An arginine on an exposed strand marks the binding site on the target, an actinomycete protein containing a calcium/calmodulin-dependent protein kinase II association domain. The site also includes an alanine-rich helix and several more arginines. All structures and outcomes here come from computation, and none is measured in an assay.

Target sequence: MTRRTPVRTAIVTAAVLLAGAGPAHAAASSPPPPHAPRHAAAHPHAAARPTTRQIAALFDRWNAALATRDAHVVAARYARDAVLLPTASAQVRTTHEEIVDYFEYFLQQRPQGRIQQRRITVLSPSAAIDTGLYQFTLTDKHGKTSKVDARYTFVYERHGRHWLIVNHHSSVVP

Starting 78-residue minibinder: EIVKKIEFDDRTYLFYKNGNIIVIAEFDEDSDRYEPLVQLVLSDGDFNDAILFYGDEEIPIKADSEEEAVEKVLEKIQ

Co-folded model of the target and the binder:
């Protein structure tokens, strides 16, 4: 009565050359960086601890960003100094440009993620971890699909009104 | 491809289609951009049999028209 499904190493090095995704550069001007702090007198409402549902929704935003096929839209989910240890590359990405570069490659496979197992730990009103298993459905240029199972960790931090990814580790399931 | 832009409950949403997926994005005044929120995965490109991915749930959306599906999605994500 042994149920053995062979574990397959997913090889994501697809030679998908979807050249011509135009840059989706938002033409909006950048806001100026903040200068030296003024004395912040107001105590805004203390941020409530996020619910696990609110943290789970952050994956939905990231996954919806993947569906745009725009690497800059995906990278915008990450903090400027975030670190990405991506599923499909041996290179750890430690700059925003490196994260964009990874997604320029990865999005050519039209990935769609689905959570298979999940544990969320709320560490504070401004920090949370989402860890588990997700599966990507990938589609090649001919419309053929394949699946890649991976273990993941998202570390989120609240920056103002927004939650951003500060660390993301994704590794293929053996 | 932009499907629809909708104001709902003082928020502005953009629905755009990419294959069998509708991305729902919300206008964010801080970034001056539409930021993706959720996606609706269509069965055979049809709004009458779709799945909304929201929070930790996969929510079936059954609708007889695109307009009805849009309304159901917007009510769910409030």
């Amino acid at each position: 009565m042994t149920r053995r499904t062979p574990v397959r190493t997913a090889i994501v090095t697809a030679a998908v050359l979807l050249a011509g995704a135009g840059p989706a550069h938002a033409a909006a001007s950048s806001p100026p960086p903040p200068h030296a702090p003024r004395h912040a007198a107001a105590h805004p409402h203390a941020a409530a601890r996020p619910t696990t549902r609110q943290i789970a929704a952050l994956f939905d935003r990231w996954n919806a960003a993947l569906a745009t096929r725009d690497a800059h839209v995906v990278a915008a989910r990450y903090a400027r100094d975030a670190v990405l240890l991506p599923t499909a590359s041996a290179q750890v990405r430690t700059t925003h440009e490196e994260i964009v570069d990874y997604f320029e490659y990865f999005l050519q496979q039209r990935p769609q993620g689905r959570i298979q197992q999940r544990r969320i730990t709320v560490l504070s009103p401004s920090a949370a971890i989402d860890t588990g298993l997700y599966q990507f459905t990938l589609t090649d240029k001919h419309g053929k699909t394949s699946k890649v199972d991976a273990r993941y960790t998202f570390v989120y931090e609240r920056h103002g009104r927004h939650w951003l990814i500060v660390n993301h580790h994704s590794s293929v399931v053996p | 491809e932009i499907v629809k832009k909708i104001e709902f409950d003082d928020r502005t949403y953009l629905f755009y289609k990419n294959g069998n997926i509708i991305v729902i994005a919300e206008f964010d005044e801080d970034s001056d951009r539409y930021e993706p929120l959720v996606q609706l995965v269509l069965s055979d490109g049809d709004f009458n049999d779709a799945i909304l991915f929201y929070g930790d749930e996969e929510i079936p959306i059954k609708a007889d028209s695109e307009e009805e599906a849009v309304e159901k999605v917007l009510e769910k994500i409030q």

Mutated positions always belong to the binder. Each candidate is made from the parent, the best design so far, and its mutations are carried forward only if it replaces that parent.

The candidate with P to M at position 36 and Q to M at position 39 is predicted to be a far weaker binder than the parent. P36 rests against target A64, A65 and V73, and Q39 hydrogen-bonds to target Q112. The mutant cannot be placed reliably on the target, so neither methionine can be blamed individually.

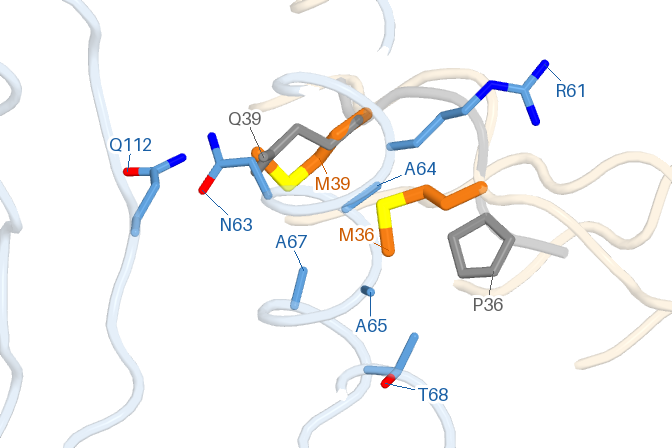
P to M at position 36 and Q to M at position 39, laid onto the parent's pose near target A64, A65 and Q112, with old side chains gray, new ones orange and target residues blue. Dashes in these pictures mark polar contacts in a single prediction; a bond that most other predictions lack is treated as absent in the text.

With Y to L at position 54, predicted binding improves, and this candidate becomes the parent. The tyrosine grazes target R53 and D60, the leucine only D60. The smaller side chain may let the binder settle differently: binder I2, D56 and E67 gain contacts with target V16, I115 and V12, respectively.

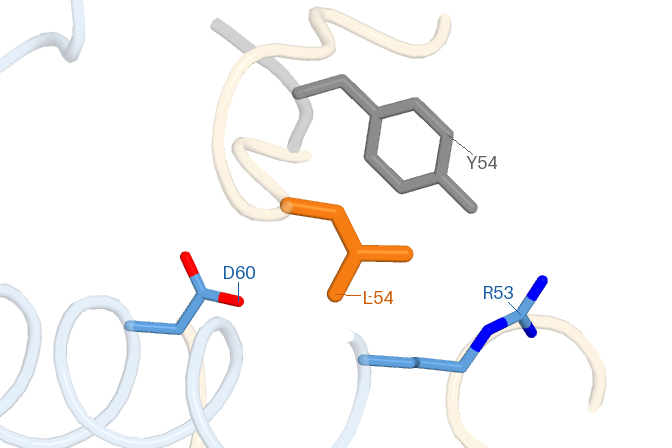
Y to L at position 54, with target R53 and D60.

For L to A at position 54 with E to H at position 58, the prediction is strongly unfavorable. Alanine still brushes target D60, while histidine keeps the contact with target R114 but loses the salt bridge. The missing charge is a plausible cause, although the two mutations are not separated.

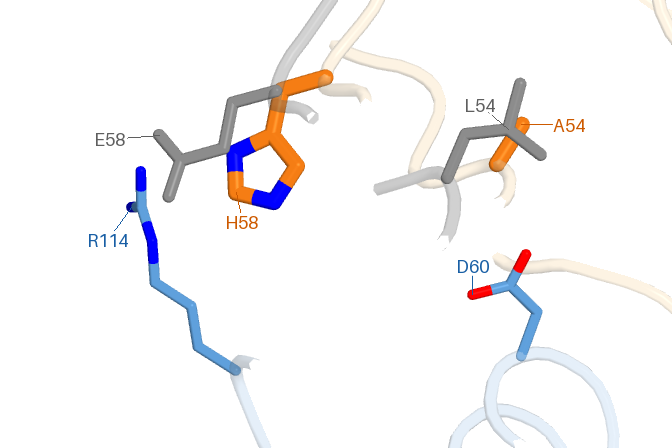
L to A at position 54 and E to H at position 58, with target D60 and R114.

I to V at position 6 with I to F at position 21 is expected to leave the binder less able to bind. The shorter valine nearly loses target V12. F21 keeps the isoleucine's contact with target A67 and reaches Q112, but the binder moves and its E58 no longer lies against target R114.

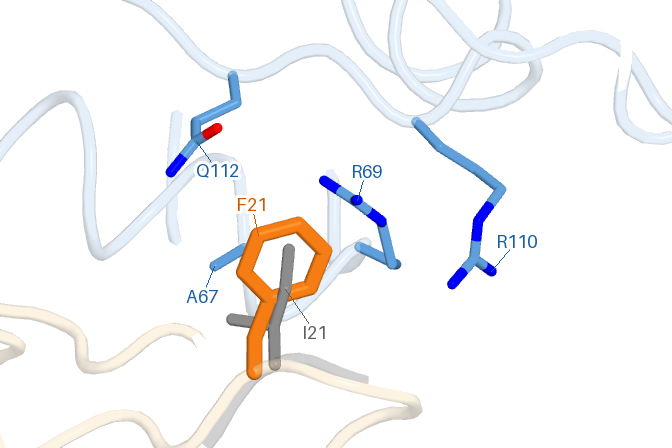
I to F at position 21, with target A67, R69, R110 and Q112.

Next to the parent, the candidate with E to F at position 58 and E to D at position 67 is modelled to bind far worse. Phenylalanine touches target R114 but cannot replace the salt bridge, and the shorter D67 loses target V12. Either loss may contribute.

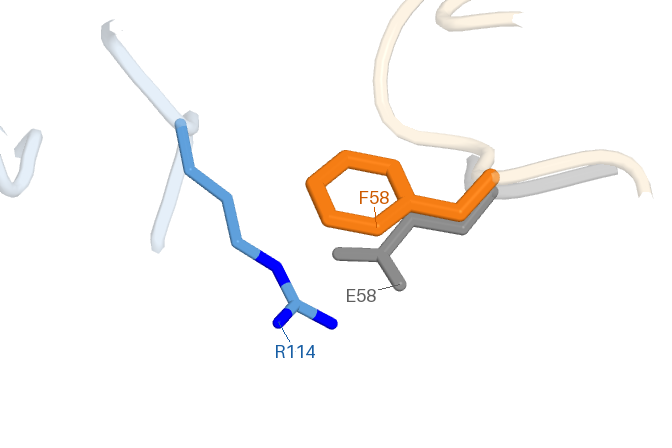
E to F at position 58, with target R114.

A binder with D to V at position 9 and D to Y at position 30 is computed to be weaker than the parent. V9 gives up a contact with target P6 and a hydrogen bond to the backbone of target V7. Y30 merely leans on target R161, whereas the aspartate pairs with its charge and hydrogen-bonds to target H162.

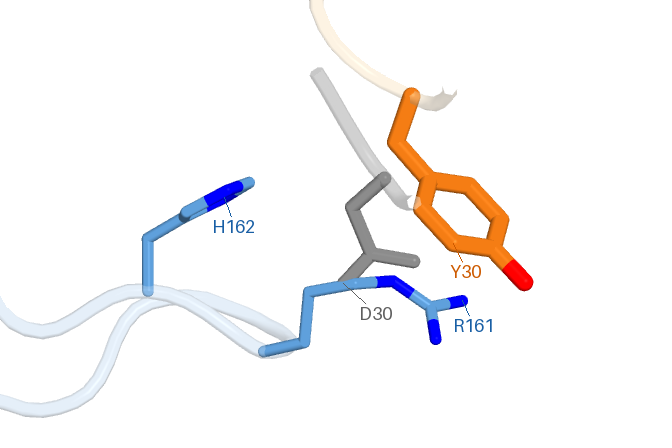
D to Y at position 30, with target R161 and H162.

With P to E at position 36, predicted binding deteriorates sharply, and no reliable binding mode emerges. The compact proline fits against target A64, A65 and V73, a nonpolar patch that probably accommodates long side chains poorly, whether glutamate or the earlier methionine. Proline may also help shape the binder's strand.

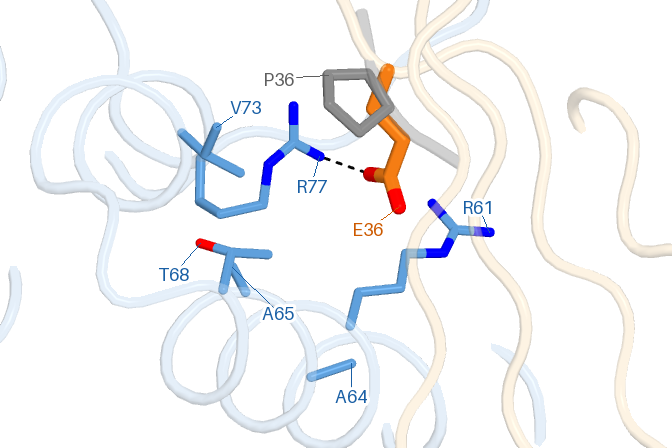
P to E at position 36, with target A64, A65 and V73.

For N to Y at position 18, the computed effect on binding is unfavorable. Asparagine hydrogen-bonds to the backbone of target A67, whereas tyrosine only lies against A67 and T68. The ring seems a poor substitute for that bond, and binder I2, I6 and L37 lose packing as the pose changes.

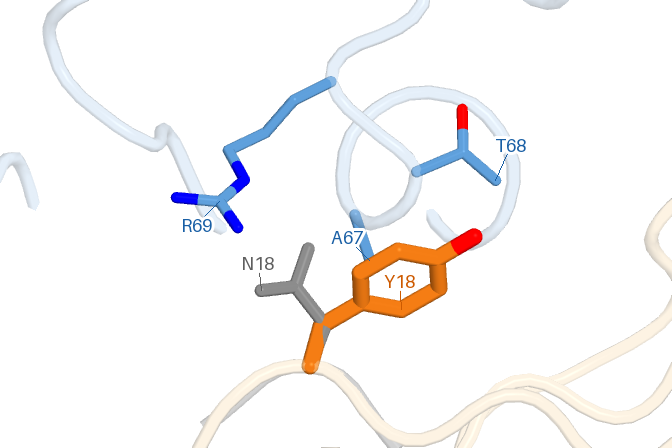
N to Y at position 18, with the parent laid onto the new pose near target A67, T68 and R69.

L to S at position 37 with D to E at position 56 is predicted to leave the binder less able to hold the target. Leucine's packing against target R61 gives way to a bond between backbones, while E56 preserves the contact with target I115. Binder I2, I6 and E67 also lose contacts, so the cause may be distributed.

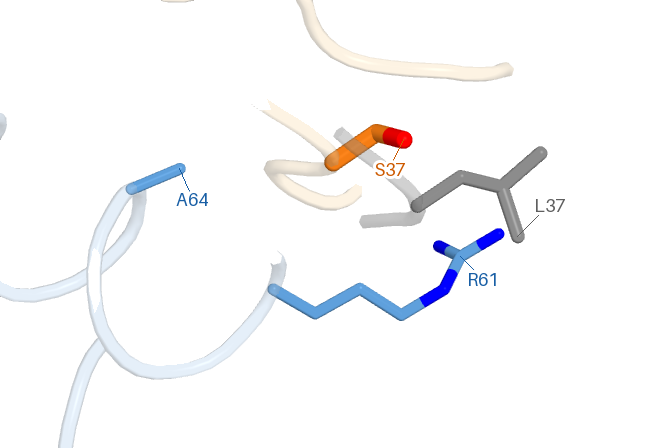
L to S at position 37, with target R61 and A64.

Compared with the parent, the candidate with E to Q at position 58 is expected to bind worse. Glutamine is similar in size but neutral, and the salt bridge to target R114 dwindles to a glancing contact. This single mutation suggests that charge matters here, consistent with the histidine and phenylalanine candidates.

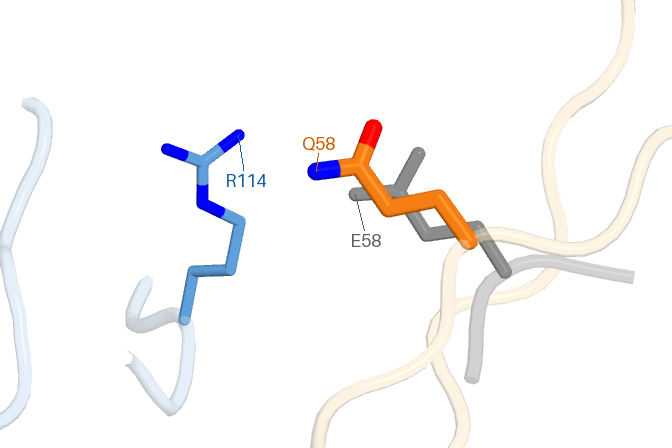
E to Q at position 58, with target R114.

The candidate with N to F at position 18 and D to R at position 28 is a weaker predicted binder. F18 touches target T68 but forfeits the hydrogen bond to target A67. R28 trades the aspartate's hydrogen bond to target H162 for one to the backbone of R161, and brings positive charge near target R61, where repulsion is likely.

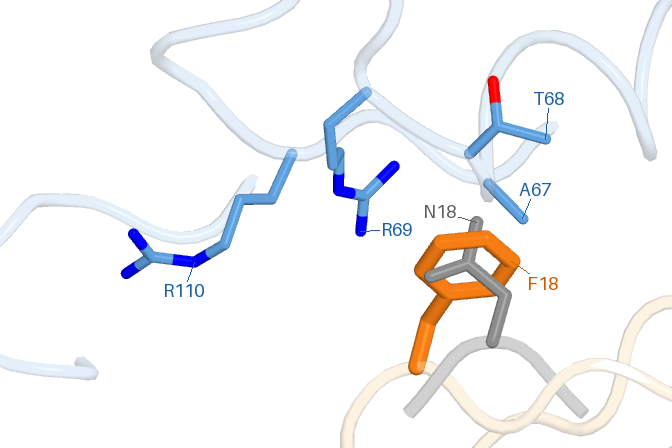
N to F at position 18, with target A67, T68, R69 and R110.

With F to E at position 8, modelled binding declines. Phenylalanine only skims target T9 and glutamate has no lasting partner, so local contacts explain little. The binder does shift, losing packing against target V12 and I115.

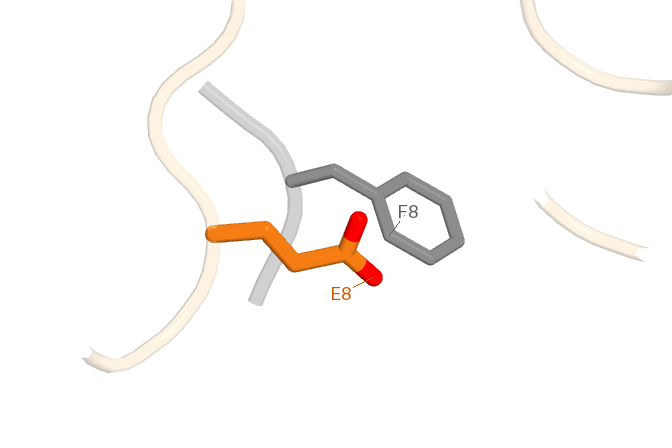
F to E at position 8, with the parent laid onto the new pose and no target residue near enough to draw.

For G to D at position 19 with F to T at position 53, the prediction is favorable, and this candidate becomes the parent. Unlike glycine, D19 lightly touches target R69 and R110, whose charge should suit it. T53 keeps faint contacts with target D60 and Q112 and adds G113 and R114, while binder G55 gains a backbone hydrogen bond to target I115. Removing the ring may permit this approach, but neither mutation is tested alone.

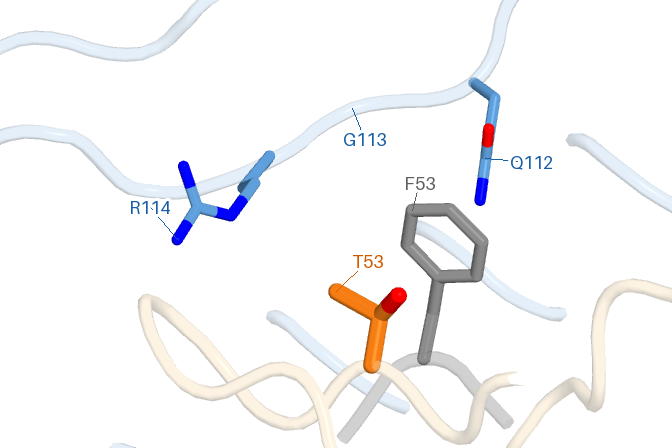
F to T at position 53, with target Q112, G113 and R114.

D to F at position 28 is expected to leave the binder about as able to bind, and the parent stays. Phenylalanine loses the aspartate's hydrogen bond and packing with target H162, and binder E26 loses its salt bridge to target R61. A new contact between binder Y34 and target A26 may partly compensate.

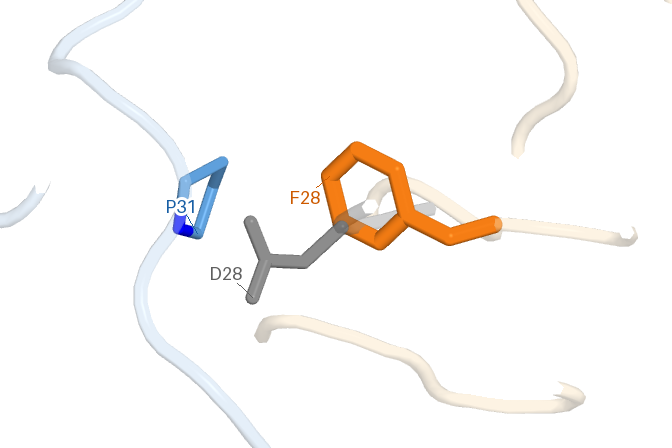
D to F at position 28, with the parent laid onto the new pose near target P31.

Next to the parent, the candidate with K to E at position 5 and E to F at position 7 is predicted to bind about equally well and is not retained. Position 5 keeps its backbone bond to target T13 but loses that to V12. Position 7, previously just grazing target A10 and I11, gains one to I11. Such backbone pairing may be fairly indifferent to side chains.

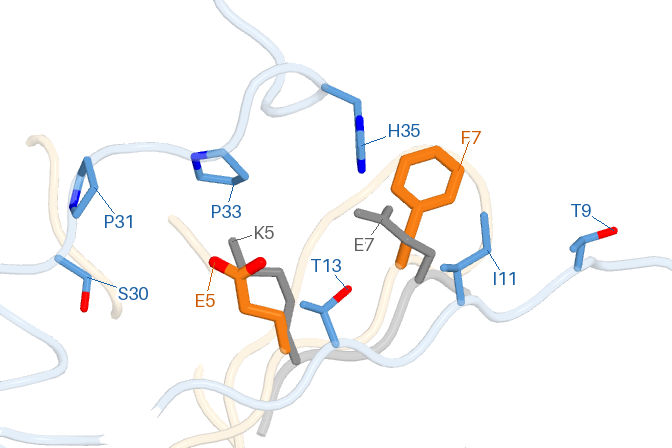
K to E at position 5 and E to F at position 7, with target T9, I11, T13 and P33.

A binder with S to L at position 31 and D to S at position 56 is computed to be stronger and becomes the parent. Leucine reaches target H162, where serine has no stable contact. S56 preserves the aspartate's backbone hydrogen bond to target R114 and its packing with I115, and binder Q39 gains a hydrogen bond to target N63. Added nonpolar contact may help, although the credit cannot be divided.

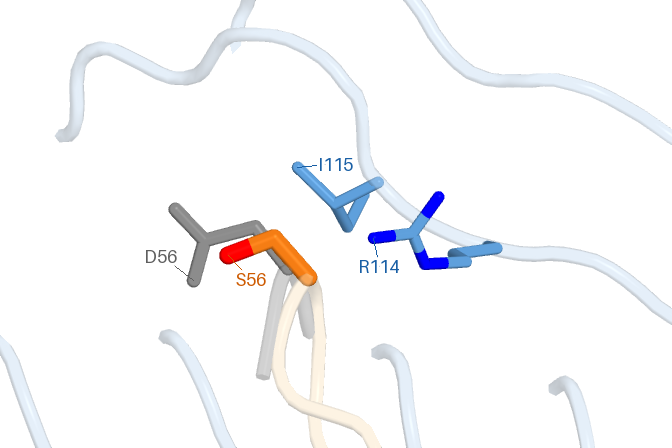
D to S at position 56, with target R114 and I115.

With Y to E at position 16 and E to Q at position 35, predicted binding deteriorates. Position 16 leaves target P23 to pack against I11 and hydrogen-bond to its backbone, while neutral Q35 loses the salt bridge to target R77. Contacts along the binder's first strand also rearrange, leaving several possible causes.

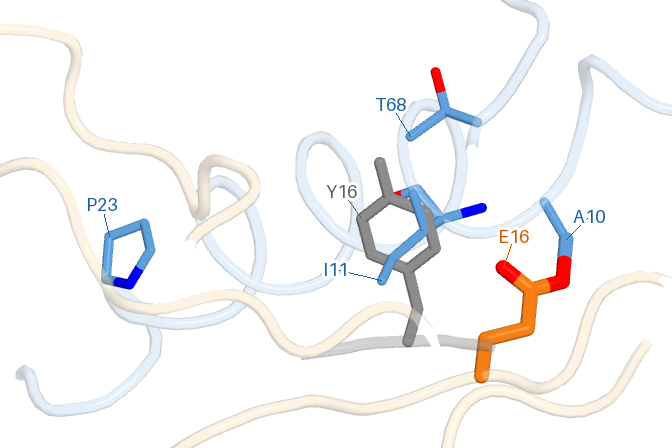
Y to E at position 16, with target A10, I11, P23 and T68.

The best design, predicted to bind far better than the start, carries G to D at position 19, S to L at 31, F to T at 53, Y to L at 54 and D to S at 56. Its interface is modelled with confidence.

Final sequence: EIVKKIEFDDRTYLFYKNDNIIVIAEFDEDLDRYEPLVQLVLSDGDFNDAILTLGSEEIPIKADSEEEAVEKVLEKIQ

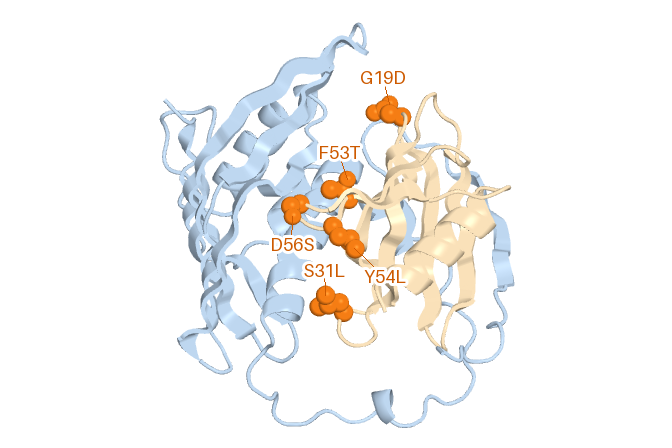
The final complex, with the target pale blue, the binder pale orange and side chains that differ from the start as orange spheres.

The predictions favor a binder that meets the target's alanine-rich helix with compact side chains: proline at position 36, aliphatic residues at 21 and 23, and asparagine at 18 to bond to the backbone. They favor acids facing the target's arginines, with binder D19, E26, D30 and E35 pairing with target R69, R61, R161 and R77, respectively, although none of these is tested alone. Glutamate is preferred at 58, beside target R114, even though the final model shows packing there without the salt bridge.

Leucine is favored over tyrosine at 54. Threonine at 53, serine at 56 and leucine at 31 are supported only as members of pairs. Backbone bonds from the binder's first strand and its G55–S56 loop complete the interface, and positions 5, 7 and 28 tolerate some change. The predictions argue against long side chains at 36, aromatic rings at 18, glutamate at 8 and loss of the acid at 58, and more tentatively against positive charge near target R61.